Refining a minibinder against the flagellar protein FlgN

The target is the flagellar biosynthesis protein FlgN from Dickeya: MEKLVKLLTQLLITLRDLEAILADEQLLLCAGQIDGVALQVVTDKKNTLLSSLQHLDKIRMQGEKVLRLQAPYQDKPALAELWQQITELGEALRNQNRHNGMLLSYHLDHNEKALAVLKSRHAQTVYGSDGQPRTSSISGRRVSI

The starting design is a minibinder of 63 residues: VSLLNLFLYLKFGFDSFLIILLIILNNALDAILLRFGGGGNDGFSYYLANQFMQFFRRFLRRQ

Here is the predicted structure of the unmutated complex.
Amino acid sequence: MEKLVKLLTQLLITLRDLEAILADEQLLLCAGQIDGVALQVVTDKKNTLLSSLQHLDKIRMQGEKVLRLQAPYQDKPALAELWQQITELGEALRNQNRHNGMLLSYHLDHNEKALAVLKSRHAQTVYGSDGQPRTSSISGRRVSI
Amino acid sequence: VSLLNLFLYLKFGFDSFLIILLIILNNALDAILLRFGGGGNDGFSYYLANQFMQFFRRFLRRQ
């Protein structure tokens, strides 16, 4: 199998491309202010790479079935070496992806709290919960209740 | 006053939408990388995916 060697090589290249995107994502998420345009670019790139990885993995599994091979390809030294590189990079990328996921969760929680503050200010305005000029509520505002 | 509040609402809403998409992609990437990386925190990645799905559903209900 030259085709499976080529496929594993392409998979490794795609993982290296993902490594670059995850590094960009981390810088964006650590910058203090979220740049929505840059974040959209990262989103598009991650989606493209996810589709490529899924496609390559499907083709890899088809090749395994046809050739009656199974990862980690112990009997095929060229494939086994490539698979080991893929495994090492994949583990490193999972760790980076986990760190980026924590940063994403932090920013989502921050935005949820900001939205809750905005909703609280809206509710206070509508219901007059500050207790100051409540004469409109006392003087018969019950009709609008 | 309400224009400033509307701008802040739209900004945080848009940013939150992109962050949710990135969390979905993050979980999908973790699942595919598990097939290649092995030995990672499999239970932790599954836990994150479940927490995101719960948060995403709660976010949609609040809208």

The site on FlgN is almost entirely helical, and the binder meets it mainly through its first helix. Early in that helix, binder L8, Y9 and F12 cover a patch around target L115 and L118. In the middle, binder I19, L22 and I23 gather around target L104, while binder N26 hydrogen-bonds to target N97. Further along, binder L29, I32, L33 and F36 lie against a largely nonpolar surface bordered by target D57 and R94.

All structures and binding effects described here are computed predictions, not experimental measurements. Each step makes one or more replacements in the parent, meaning the best design so far.

Step 1. Replacing L with V at position 22 leaves the modelled interaction about the same. Valine is shorter, yet from the middle of the first helix it reaches target L39, T43 and L104, as leucine does. Nearby contacts shift in both directions: binder L29 gains target N97, for example, while binder L21 loses target T43. With no clear advantage, the parent keeps leucine.

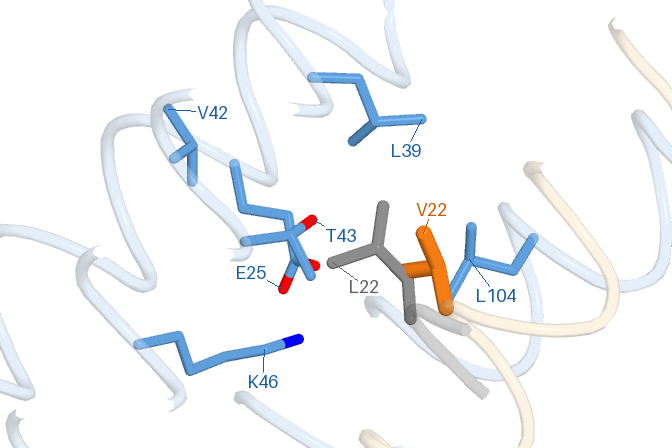
L to V at position 22 beside target L39, T43 and L104, with the old side chain in gray, the new one in orange and target residues in blue. Here and below, any dashes link polar atoms that lie close in one sampled model; a bond that most other predictions lack is treated as absent in the text.

Step 2. With L to Y at position 29, the modelled interaction gets weaker. The parent's leucine nestles against target L18, K46 and L50. The variant cannot be placed reliably on the target, so its contacts are unknown, but a bulky ring with a polar tip probably fits this space poorly. Leucine stays.

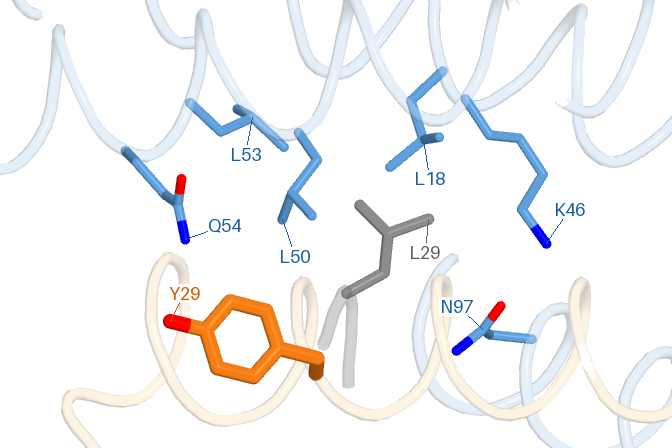
L to Y at position 29, laid onto the parent's pose, with target L18, K46 and L50.

Step 3. Three replacements come together, I to S at position 19, L to M at position 25 and F to L at position 36, and the modelled interaction weakens. In the parent, I19 touches target L104, H107 and L108, L25 touches target T43 and N47, and F36 sits among target L11, D57, W83 and I86. No dependable arrangement emerges for the variant. Loss of nonpolar surface at positions 19 and 36 is a plausible cause, though the effects cannot be separated. None is kept.

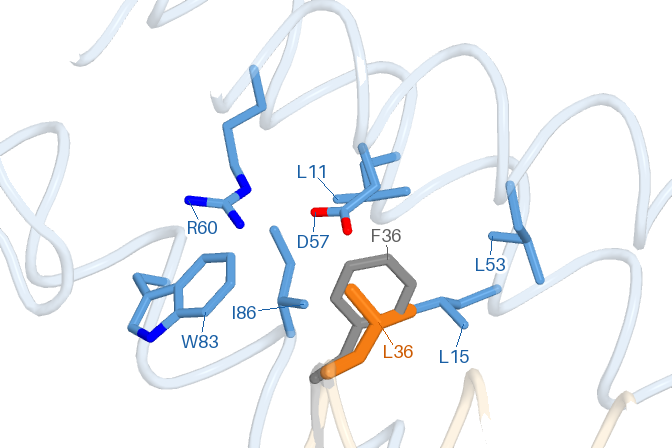
F to L at position 36, with target L11, D57, W83 and I86.

Step 4. Changing G to K at position 13 strengthens the modelled interaction. Glycine makes no lasting contact, whereas lysine rests on target L115, although binder L21 loses target T43. The hydrocarbon stem of lysine can pack against a leucine while its charge stays in water. Lysine also favors a helix more than glycine does, which may contribute. K13 joins the parent.

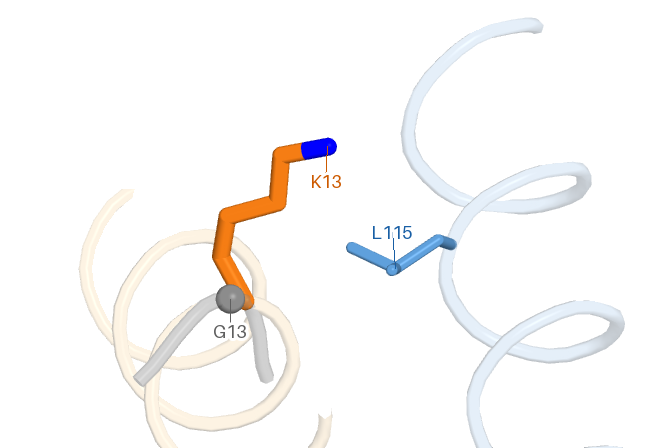
G to K at position 13, with target L115.

Step 5. V to T at position 1 also makes the modelled interaction stronger. Neither residue, at the binder's nonhelical tip, holds a contact with the target. Farther away, binder L21, I23 and L29 pick up target T43, L108 and L22 respectively, while binder L33 loses target L18. The local contacts do not explain the gain. T1 is carried forward.

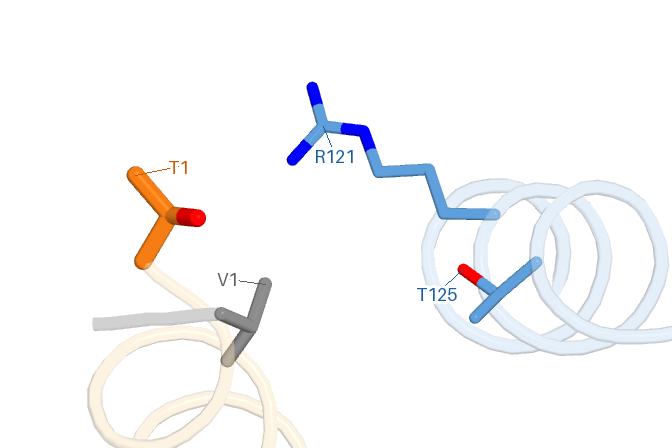
V to T at position 1, with target R121 and T125.

Step 6. After S to R at position 16, the modelled interaction is stronger. In the current parent, serine only grazes target L108, N111, E112 and L115. The longer, positively charged arginine forms a salt bridge with target E112. The backbone of binder F12 also gains a hydrogen bond to target N111, while binder I20 slips off target L108. Added reach and charge pairing may both help, and R16 is retained.

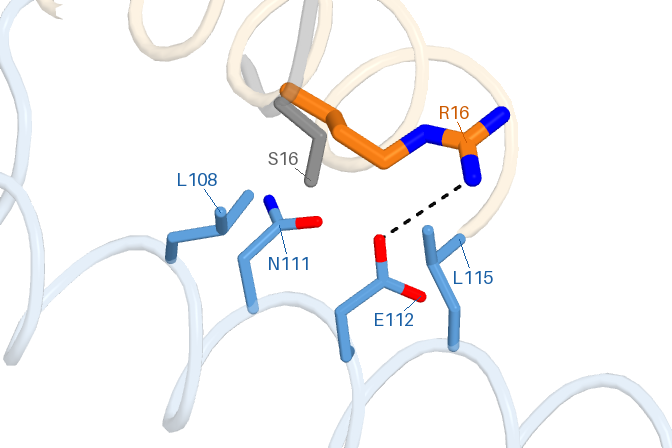
S to R at position 16, with target L108, N111, E112 and L115.

Step 7. Exchanging I for L at position 19 makes little difference to the modelled interaction. Both isomers lie against target H107 and L108, and binder I20 recovers its contact with target L108. This spot seems to accept either branching pattern in a nonpolar side chain of this size. The parent is unchanged.

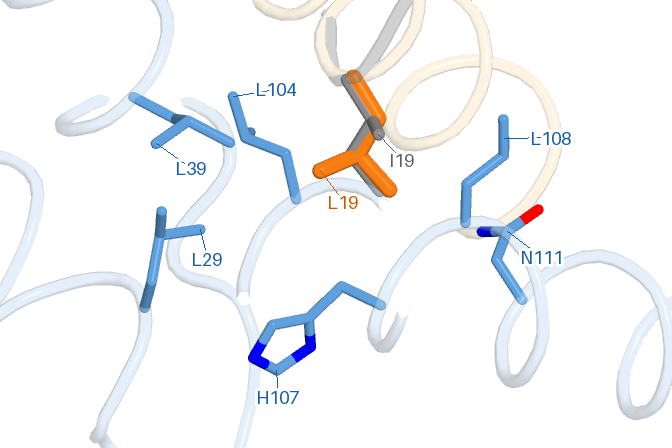
I to L at position 19, with target L104, H107 and L108.

Step 8. The replacement of I with K at position 23 weakens the modelled interaction. Lysine preserves the contacts with target L104 and L108 and adds a hydrogen bond to target S105. Elsewhere, gains such as a salt bridge from binder D30 to target R98 come with lost packing at binder L8 and L25. A charge between leucines probably costs more in lost hydration than the hydrogen bond repays. I23 remains.

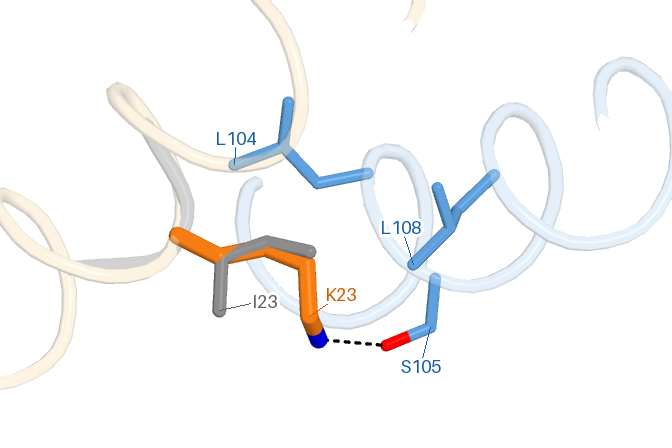
I to K at position 23, with target L104, S105 and L108.

Step 9. With N to K at position 26, the modelled interaction becomes much weaker. The parent's asparagine touches target L104 and is hydrogen-bonded to both the side chain and the backbone of target N97. Its compact amide can donate and accept hydrogen bonds, while the longer lysine side chain only donates. The variant's placement is uncertain, but disruption of this network is a likely cause. The parent keeps N26.

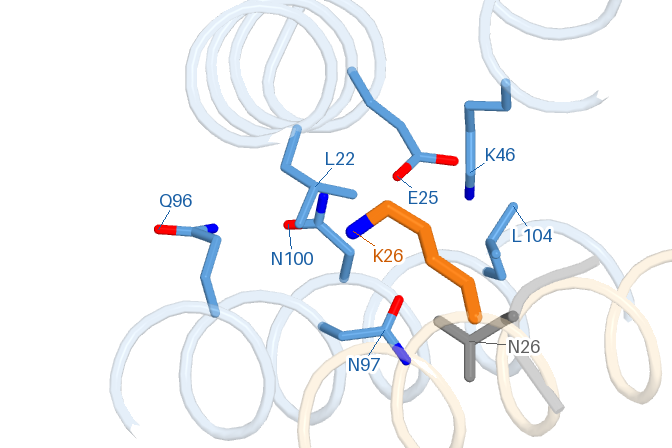
N to K at position 26, laid onto the parent's pose, with target K46, N97 and L104.

Step 10. N to D at position 41 leaves the modelled interaction essentially level. This loop asparagine skims target R60, E64, Q70 and A71, and aspartate makes no persistent contact. Having a target arginine nearby evidently does not guarantee a salt bridge. The replacement is dropped.

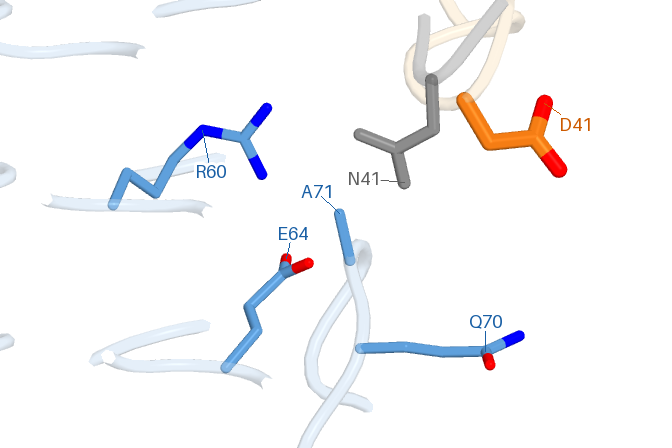
N to D at position 41, with target R60, E64, Q70 and A71.

Step 11. Changing L to E at position 29 sharply weakens the modelled interaction. Leucine now sits among target L18, L22, L50 and N97, and the glutamate variant yields no trustworthy bound structure. Burying a carboxylate among leucines is probably costly. Together with the tyrosine in step 2, this suggests a pocket suited to a medium-sized nonpolar side chain. Leucine is kept.

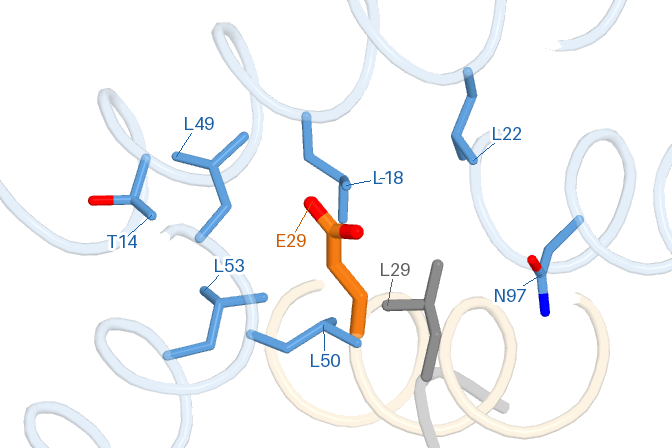
L to E at position 29, laid onto the parent's pose, with target L18, L22, L50 and N97.

Step 12. F to H at position 14 gives a stronger modelled interaction. Phenylalanine only brushes target G36 and Q40, and histidine brushes Q40 alone, while binder I20 regains target L108. A more polar ring may suit this edge of the interface, but the contacts offer little explanation. H14 enters the parent.

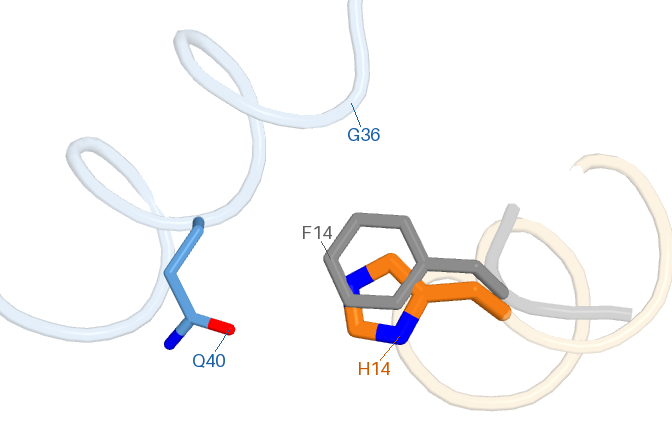
F to H at position 14, with target G36 and Q40.

Step 13. This step combines Y to E at position 9, I to Y at position 24 and G to I at position 37, and the modelled interaction gets stronger. Position 9 gives up its packing against target L115, L118 and K119 for glancing contact, and position 24 stays off the target. Where glycine hardly reaches target T87, isoleucine lies against target G90, E91 and R94, although binder F36 loses target W83. The new packing is a plausible source of the gain, but no variant isolates it. All three are carried forward.

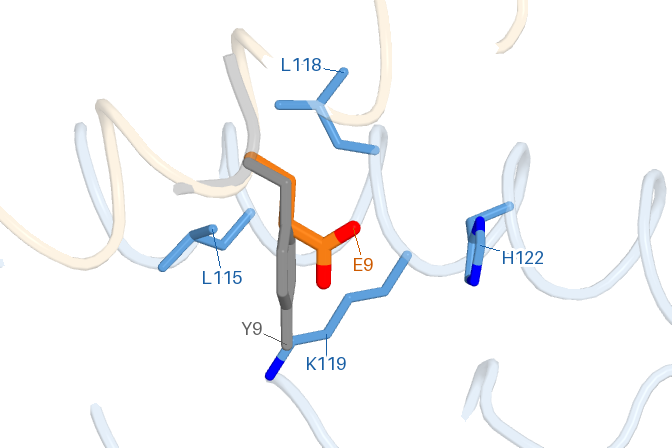
Y to E at position 9, with target L115, L118, K119 and H122.

Step 14. Following I to R at position 37, the modelled interaction is far weaker. Arginine forms a salt bridge with target E91, but gives up packing against target G90 and R94 and brings its positive charge close to that of R94. Binder D15, L18 and N26 also lose contacts. Repulsion and lost packing appear to outweigh the new ion pair, so I37 stays.

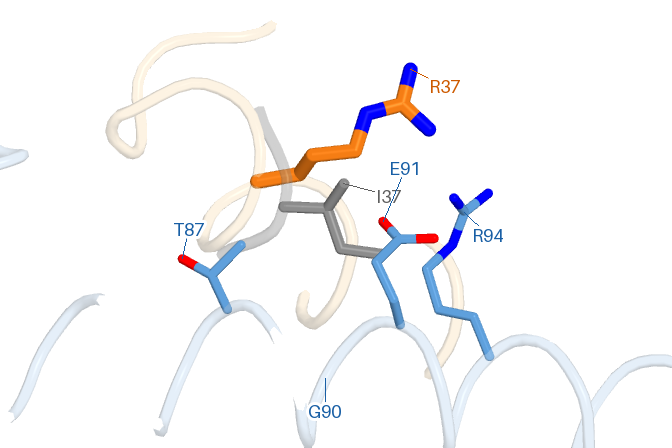
I to R at position 37, with target G90, E91 and R94.

Step 15. Reversing a charge, R to E at position 58, leaves the modelled interaction much as it is. Neither side chain engages the target from this spot on the second helix. The salt bridge between binder R16 and target E112 disappears without evident cost, a reason not to credit step 6 to that bridge alone. The parent retains R58.

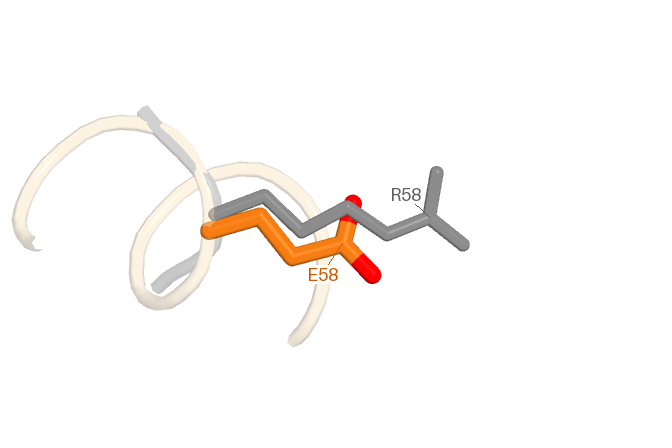
R to E at position 58, with no target residue near enough to draw.

Step 16. Together, L to M at position 25, L to Y at position 34 and F to I at position 36 weaken the modelled interaction. Methionine keeps target K46, N47 and L50 and adds T43, while tyrosine still touches target R94. Isoleucine trades target L11, L15 and I86 for L53 and W83, and the backbone hydrogen bond to target T87 is lost. Binder D15, L18 and N26 shed contacts too. Losing the aromatic ring may matter, as in step 3, but both steps also introduce M25, so the cause remains open. None is adopted.

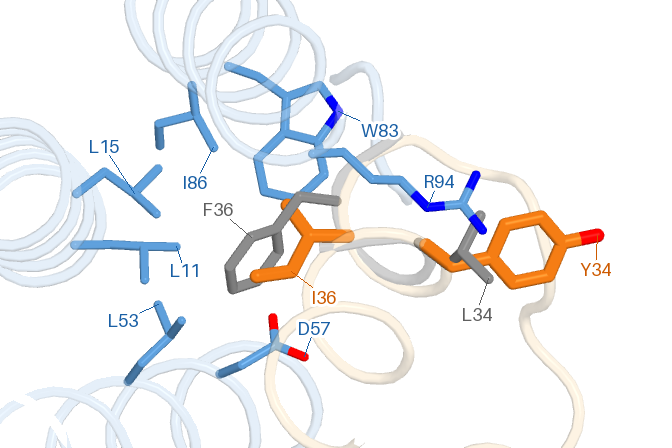
F to I at position 36 and L to Y at position 34, with target L11, L15, W83, I86 and R94.

The best design is the parent that emerges from step 13: TSLLNLFLELKFKHDRFLIILLIYLNNALDAILLRFIGGGNDGFSYYLANQFMQFFRRFLRRQ

It differs from the start by T1, E9, K13, H14, R16, Y24 and I37. Its modelled interaction is much stronger than the starting design's, and its interface is predicted with confidence.

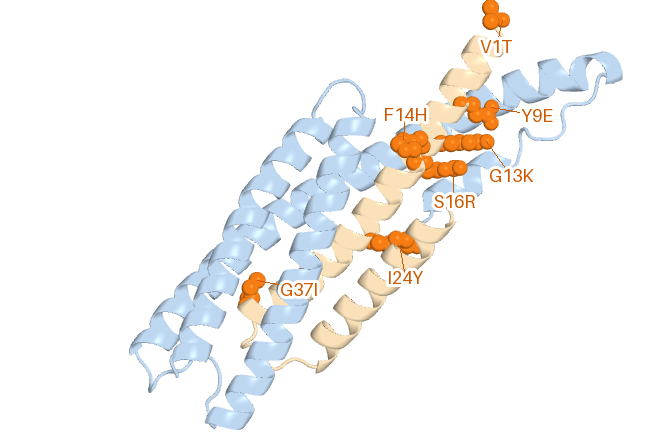
The whole final complex, with the target in pale blue, the binder in pale orange and side chains that differ from the start as orange spheres.

Against FlgN, the predictions favor a long helix with a mostly nonpolar face. Binder F12 covers target L115 and L118, and binder positions 19, 22 and 23 suit aliphatic side chains around target L104 and L108, with leucine tolerated at 19 and valine at 22. The clearest preferences are asparagine at 26, paired with target N97, and leucine at 29, among the target's leucines. Phenylalanine at 36 and isoleucine at 37 extend the face, though much of their support comes from combined replacements. Binder D30 and R35 pair with target R94 and D57, and the second helix adds contacts through binder Y46, N50, M53 and F56.

At the margins, the predictions favor long side chains near target L115 and E112, namely lysine at 13 and arginine at 16. Threonine at 1 and histidine at 14 are favored for less clear reasons. They disfavor lysine at 23 or 26, tyrosine or glutamate at 29, and arginine at 37 beside target R94, even where the replacement brings a new hydrogen bond or salt bridge.